# Designing a minibinder against tachylectin

Let's begin with a tryptophan. It is the very last residue of our target, tachylectin from Streptacidiphilus jiangxiensis, and two helices of a 70-residue minibinder meet its broad ring.

The target: MTQVTSTFDGTGDIFAVDGSGNLFRYHAPNYYGSQRTQIGTSWNTMSQIVGVGNTTGSGSDDIIAVDASTGILYRYTGPNYYGSQKVQIGTSWNTMTNLAAIPGNGTTDLLATNISTQNLYRYTGPNYSGSTATQVGNGW

The starting binder: MSFKQQIKNAMLNFLASVLQKLGKASDKDIKKLVKFVKKGVKEISKKYSTPDDALKDIAKAAKKFKKKLK

This is the structural model for those sequences.
Amino acid sequence: MTQVTSTFDGTGDIFAVDGSGNLFRYHAPNYYGSQRTQIGTSWNTMSQIVGVGNTTGSGSDDIIAVDASTGILYRYTGPNYYGSQKVQIGTSWNTMTNLAAIPGNGTTDLLATNISTQNLYRYTGPNYSGSTATQVGNGW
Amino acid sequence: MSFKQQIKNAMLNFLASVLQKLGKASDKDIKKLVKFVKKGVKEISKKYSTPDDALKDIAKAAKKFKKKLK
């Protein structure tokens, strides 16, 4: 596994990407490999992935991901996370690290660390616009 | 991403879901999460050489974090 993230849907499940770029869902509480479901391929193109729960009202969980080559932040809608259905929601996210979903006030918000300053920010979902950023830490 | 950063990221994601389940979203709650993750990353990154091997201990850390919030 090269990346793991919570599905952020209350189940305790995780999304994980292996060394070959395969995306899996593992089930709480034991995360047995025999019980995982493969849900995608070619996810090694993303530098970071974050499960954010159902942010679009579609009834399926969403994943946001940073394209390593472009720095573009995309939202993928479940259950299949097809690239043809992805939506660009941000740019310059290659300047950020340690992305993680957090709860907001009726939203799924995002923690992210600015690589150059080491400041930790909270962004308001579902689009995580830079205008929503508030600093919640430093030295990260 | 370095191994230590992979553990940090995994712990942030796992433990933030604990806050979601408890309905805790304040900046104070987030700062508690950040502090707990810093400690946990040190401990878990010393025990393991891959994130896969660390997943069970990361899940155990989530249970400990939940108890600290109550």

Every structure and every effect on binding here is computed, a model's judgment of the interface rather than a measurement. Each round makes substitutions in the binder's parent sequence, the best design so far, and is compared with it.

## Around the terminal tryptophan

Our first round is Val34→Ser, in helix 2, where the valine rests against target Leu120 and Trp140. Predicted affinity goes up sharply, and this becomes the parent sequence. The serine gives up Leu120 but keeps touching Trp140 and hydrogen-bonds to it. A small hydroxyl probably suits a ring that has a polar NH of its own.

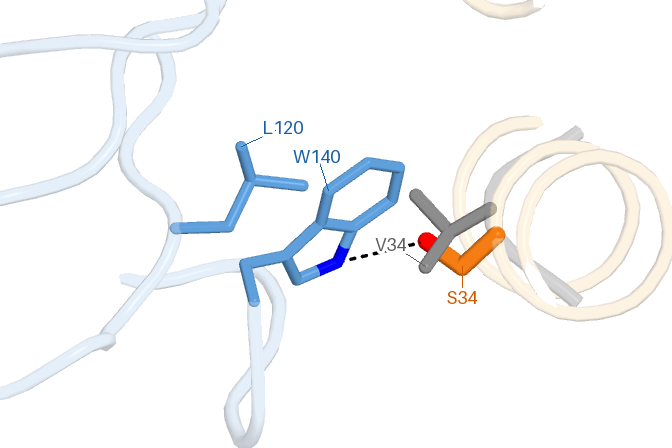
Val34→Ser beside target Leu120 and Trp140, with the old side chain gray, the new one orange and target residues blue. These views use one predicted model apiece and draw its polar contacts as dashes; some don't hold up in repeat predictions, and the text doesn't count them.

## Along the flanks and central strands

Next comes Leu55→Tyr + Ala59→Met, in helix 3. The old residues only graze target Met1 and Tyr31, respectively. Under this pair, predicted binding is worse. The methionine reaches Tyr31, but the new tyrosine finds no steady partner, and binder Asn9 and Lys38 lose hydrogen bonds to the target backbone. Those losses may outweigh the gain.

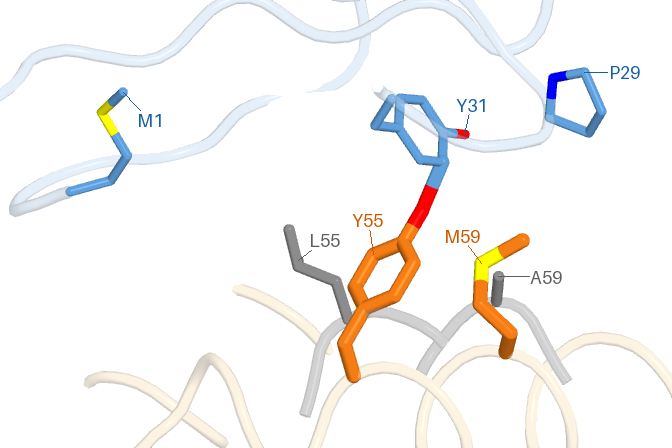
Leu55→Tyr + Ala59→Met, with target Met1, Pro29 and Tyr31.

Now take Leu19→Arg + Lys31→Arg. The leucine, in helix 1, lies on target Pro103, while the lysine, in helix 2, has no lasting contact. The computed effect on binding is detrimental. Arg19 still meets Pro103 and Arg31 brushes target Val136, but binder Asn9 and Gln20 lose hydrogen bonds. A charge may sit poorly against the nonpolar proline.

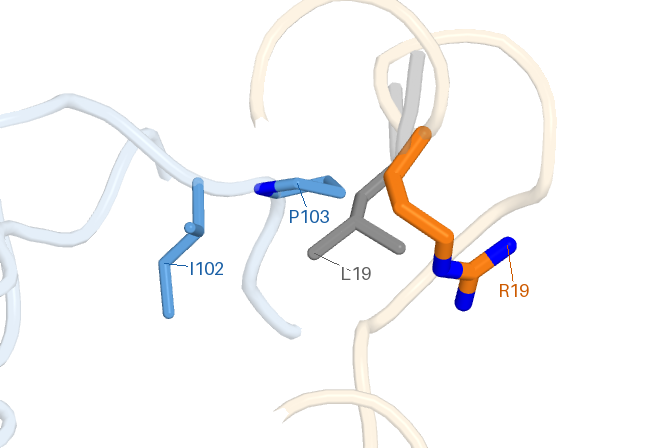
Leu19→Arg, with target Ile102 and Pro103.

Within helix 1, we have Gln6→Met + Asn13→Arg + Ala16→Gly + Leu19→Met. On the target, Gln6 skims Met1 and Thr2, Asn13 hydrogen-bonds to Thr5 and the Leu99 backbone, Ala16 skims Phe8 and residues 100–103, and Leu19 covers Pro103. Honestly, this mutant looks like an improvement in the prediction, and it becomes the parent sequence. Arg13 hydrogen-bonds to the backbone of target Val4, Ile49 and Leu99. Met6 settles on Thr2, Gly16 stays in light contact, and Met19 keeps Pro103. Arginine's reach to several carbonyls is an attractive explanation, though the four substitutions share the credit.

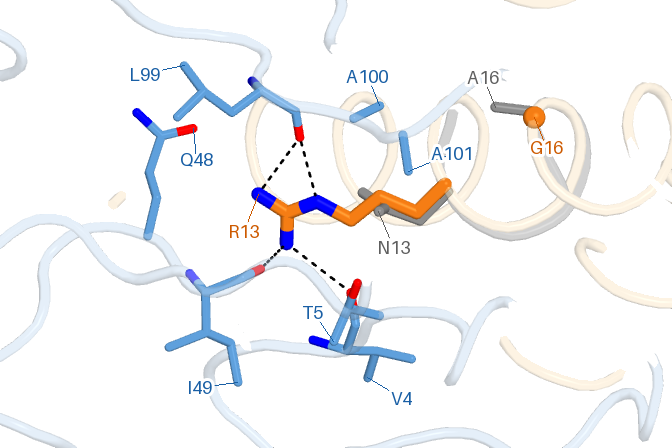
Asn13→Arg + Ala16→Gly, with target Val4, Thr5, Ile49, Leu99 and Ala100.

Consider Ala25→Val + Val37→Ile. The alanine, in a loop, touches target Pro103 and bonds through its backbone to Arg122, while Val37, in helix 2, leans on Trp140. With these substitutions, predicted affinity falls steeply. Both keep their partners, and Val25 adds a backbone hydrogen bond with Pro103. However, binder residues 13, 14 and 17 lose packing contacts, so extra bulk may be displacing helix 1.

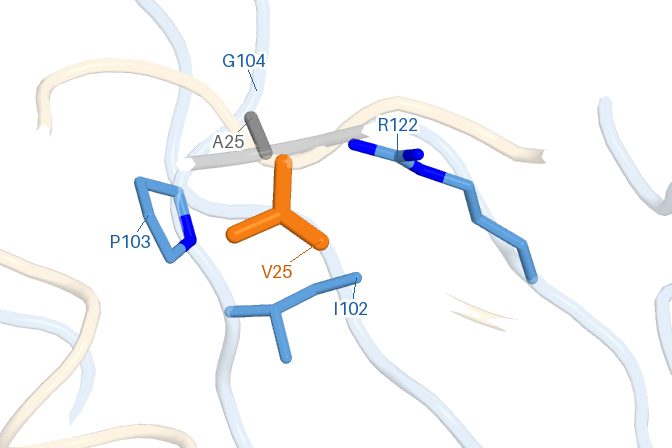
Ala25→Val, with target Ile102, Pro103, Gly104 and Arg122.

## The tryptophan and its hydrophobic neighbors

Lys38→Phe replaces a helix 2 lysine that lies along target Trp140 and hydrogen-bonds to the backbone of Asn138 and Gly139. Predicted affinity stays about the same, so we keep the lysine. Phenylalanine gives up those bonds but still meets Trp140, and new contacts elsewhere may compensate.

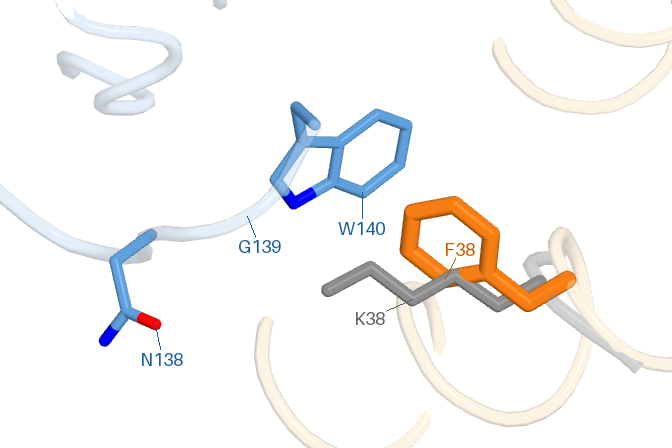
Lys38→Phe, with target Asn138, Gly139 and Trp140.

In helix 1, we try Gln5→Glu + Leu12→Tyr. The glutamine hydrogen-bonds to target Asn98, and the leucine nestles against Asn98 and Trp140. Under these substitutions, modelled binding is much worse. Glu5 loses the hydrogen bond, while Tyr12 touches Ala100, Leu111 and Trp140. The missing bond or crowding by the larger ring could be responsible.

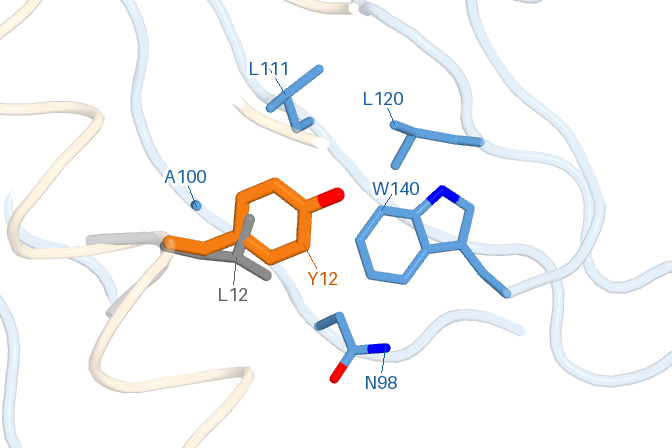
Leu12→Tyr, with target Asn98, Ala100, Leu111, Leu120 and Trp140.

The next round is Met6→Asn + Lys8→Gln + Ser26→Gln + Ile30→Phe. On the target, Met6 contacts Thr2, Lys8 contacts Trp140, and Ser26 grazes Arg122. Ile30, in helix 2, sits among Ile102, Leu111, Arg122 and Val136. The predicted effect is severely detrimental. The model cannot place the binder reliably, so we have no contacts to read. Phenylalanine might overfill the isoleucine's niche, but that is a guess.

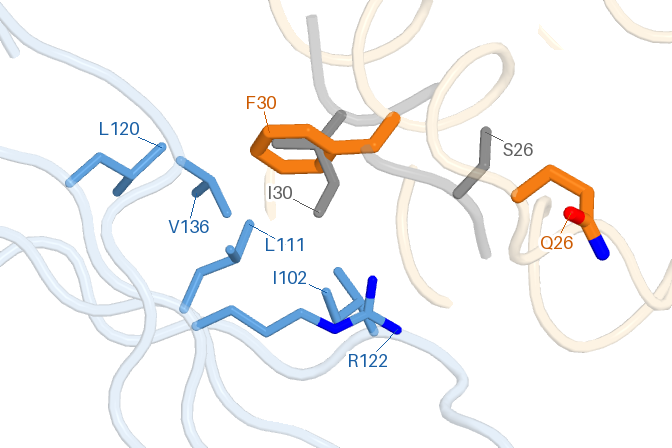
Ser26→Gln + Ile30→Phe, with target Ile102, Leu111, Leu120, Arg122 and Val136.

Also in helix 2 is Asp27→Ser + Leu33→Phe. The aspartate forms a salt bridge with target Arg122, and the leucine lightly touches Ile102 and Leu111. This mutant looks like a big step backward for predicted binding. The bridge goes, and Phe33 meets Leu111 while binder Ile30 loses it. Our first round shed that bridge and still improved, so I suspect disturbed packing.

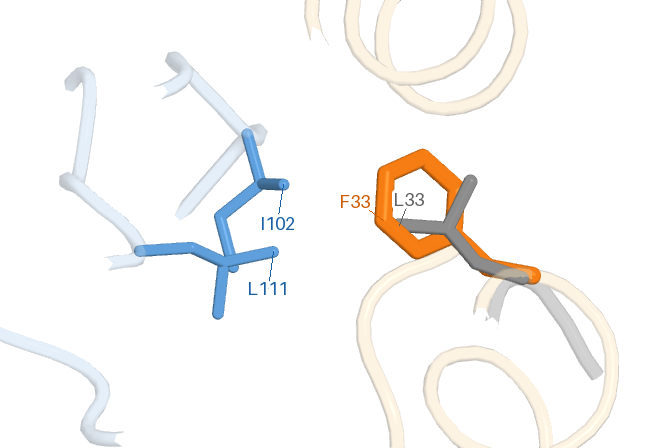
Leu33→Phe, with target Ile102 and Leu111.

Then comes Met1→Phe + Leu33→Val. The binder's own Met1 brushes target Ser47, and Leu33 again borders Ile102 and Leu111. Modified this way, the binder's computed affinity falls a long way. Phe1 gains target Gln48, while Val33 has no stable contact. Both larger and smaller residues at 33 now accompany losses, so leucine may be the best fit, though neither was tried alone.

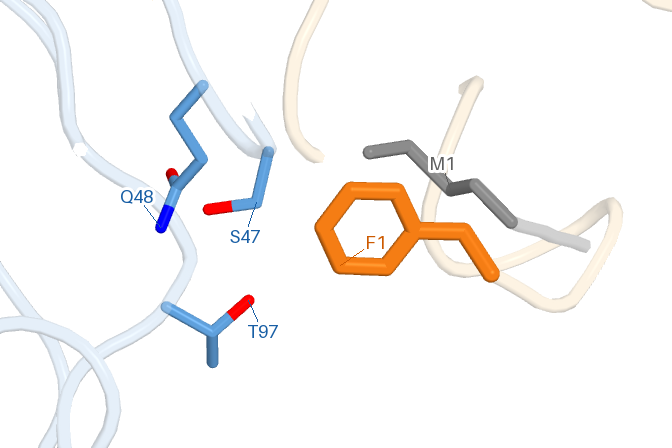
Binder Met1→Phe, with target Ser47, Gln48 and Thr97.

## The target face beneath helix 1

Here is Gln20→Leu + Val37→Ile. The glutamine rests on target Phe8 and hydrogen-bonds to its backbone, and the valine touches Trp140. Predicted affinity is essentially unchanged, and the parent sequence stays. Leu20 keeps the packing without the bond, and Ile37 keeps Trp140. Isoleucine seems tolerable here, which points toward Ala25→Val as the earlier problem.

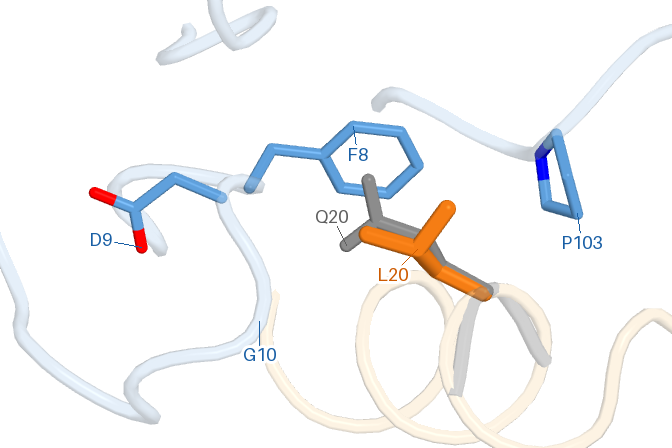
Gln20→Leu, with target Phe8, Asp9, Gly10 and Pro103.

Now look at Asn9→Tyr + Met19→Gln. The asparagine sits loosely beside target Gln48, Asn98 and Leu99, and the methionine covers Pro103. Under this pair, predicted binding is far worse. No dependable arrangement of the complex emerges. Tyrosine may be too bulky, or glutamine, like arginine before it, too polar for the proline.

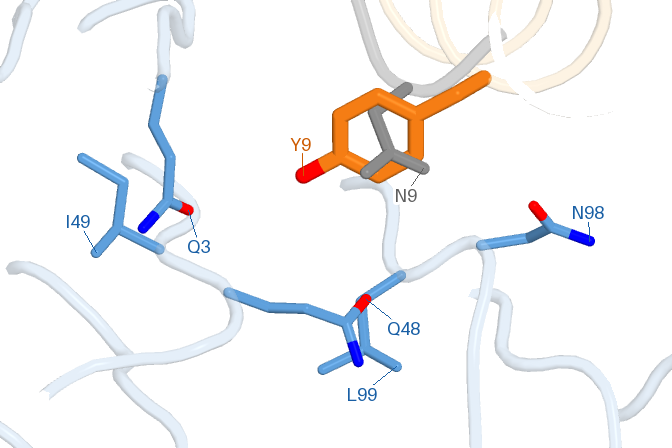
Asn9→Tyr, with target Gln3, Gln48, Ile49, Asn98 and Leu99.

We move to Leu12→Ile + Lys24→Tyr. The leucine contacts target Asn98 and Trp140, and the loop lysine just reaches Pro103. The computed effect is neutral, and neither substitution is kept. Ile12 touches Ala100 and Trp140, and Tyr24 spreads over Gly104, Asn105 and Arg122. Binder Asp27 and Ile30 lose Arg122, so gains and losses may cancel.

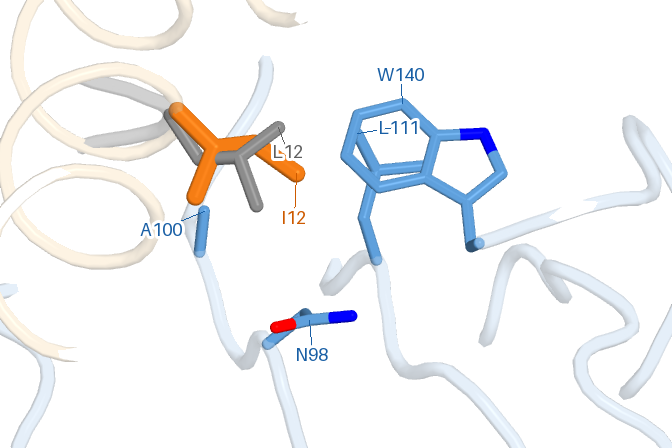
Leu12→Ile, with target Asn98, Ala100, Leu111 and Trp140.

What about Lys8→Leu + Arg13→Phe? The lysine lies against target Trp140, and the arginine bonds to the backbone of Val4, Ile49 and Leu99. Honestly, the prediction looks like a major step backward. The binder's placement becomes too uncertain to interpret. Phenylalanine cannot supply arginine's hydrogen bonds, a plausible cause, although Lys8 is also replaced in another variant that loses its placement.

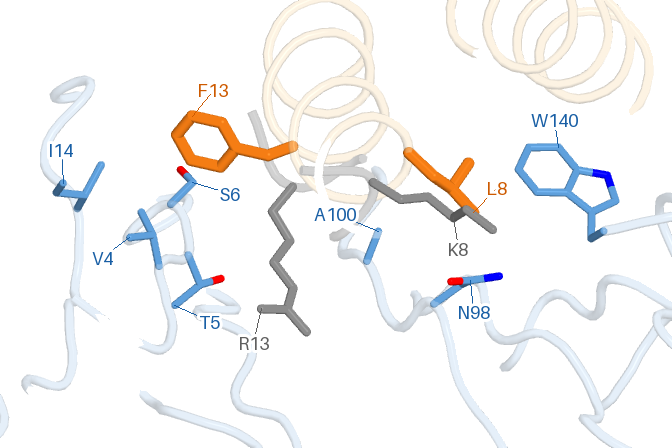
Lys8→Leu + Arg13→Phe, with target Val4, Thr5, Asn98, Ala100 and Trp140.

Ser17→Ala changes a helix 1 residue resting on target Phe8. With this substitution, predicted affinity holds steady, and serine stays. Alanine makes the same contact, suggesting that the hydroxyl contributes little.

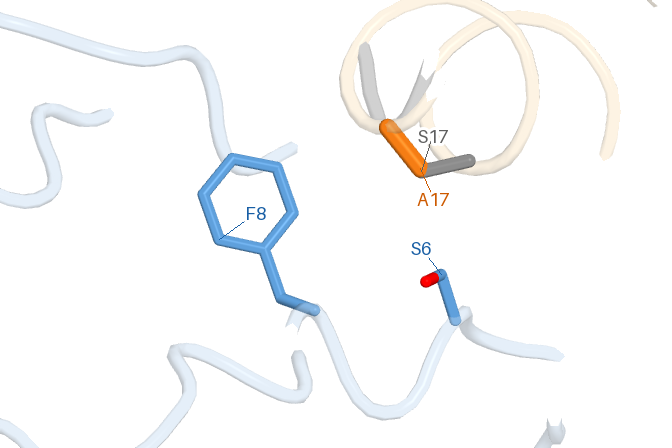
Ser17→Ala, with target Ser6 and Phe8.

## Helix 3 and the target's N-terminus

In helix 3, we have Pro51→Leu + Ala59→Phe. The proline grazes target Met1, and the alanine has no consistent partner. Predicted affinity goes up, giving us a new parent sequence. Leu51 lies across target Met1, Gln3 and Val4, and Phe59 meets Tyr31. Larger nonpolar side chains probably cover surface the small ones left open, though we cannot separate their contributions.

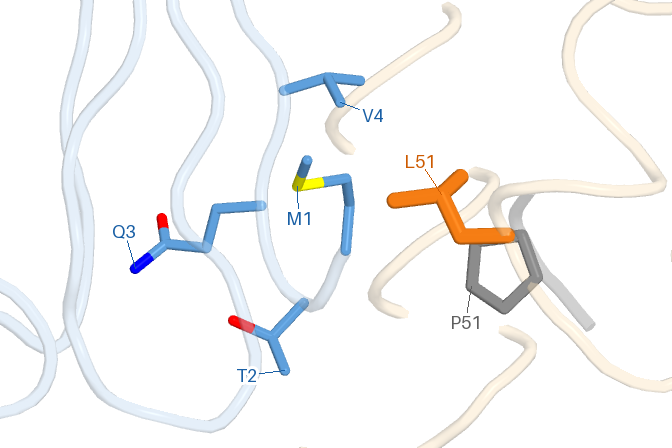
Pro51→Leu, with target Met1, Thr2, Gln3 and Val4.

Next door, Asp52→Glu lengthens a side chain that touches target Met1 and hydrogen-bonds to its backbone. Under this substitution, modelled binding is about the same, so aspartate stays. Glutamate preserves both interactions, suggesting that either length works.

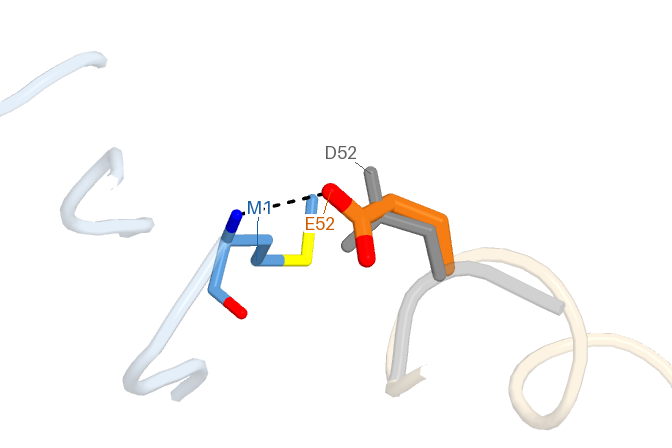
Asp52→Glu, with target Met1.

## What this surface favors

The best design carries Gln6→Met + Asn13→Arg + Ala16→Gly + Leu19→Met + Val34→Ser + Pro51→Leu + Ala59→Phe. It is predicted to bind far better than the starting binder, with a confidently modelled interface.

Its sequence: MSFKQMIKNAMLRFLGSVMQKLGKASDKDIKKLSKFVKKGVKEISKKYSTLDDALKDIFKAAKKFKKKLK

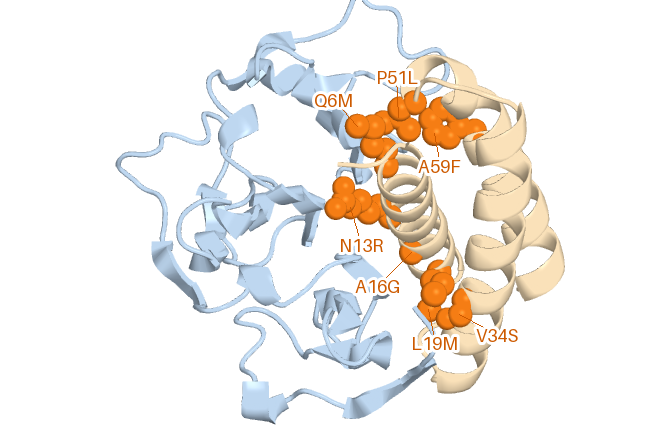
The whole final complex, with the target pale blue, the binder pale orange and side chains that differ from the start as orange spheres.

Around target Trp140, the predictions favor packing from binder Lys8, Leu12, Val37 and Lys38, with a small serine at 34. That serine is the only gain we can assign to a single substitution, although its hydrogen bond is no longer evident in the best design.

In the center, they favor a long hydrogen-bond donor, Arg13, facing the target backbone. Nonpolar Met19 and Ile30 suit the target patch formed by Ile102, Pro103, Leu111 and Val136. On the flank, they favor hydrophobic Leu51 against the target's N-terminus and Phe59 against Tyr31. Binder positions 17, 20, 38 and 52 appear more forgiving, and the salt bridge to target Arg122 seems dispensable.

The cautions come from combined substitutions, so hold them loosely. The predictions favor avoiding aromatic rings at binder positions 9, 12, 13 and 30, polar side chains at 19, extra bulk at 25, and changes in size at 33.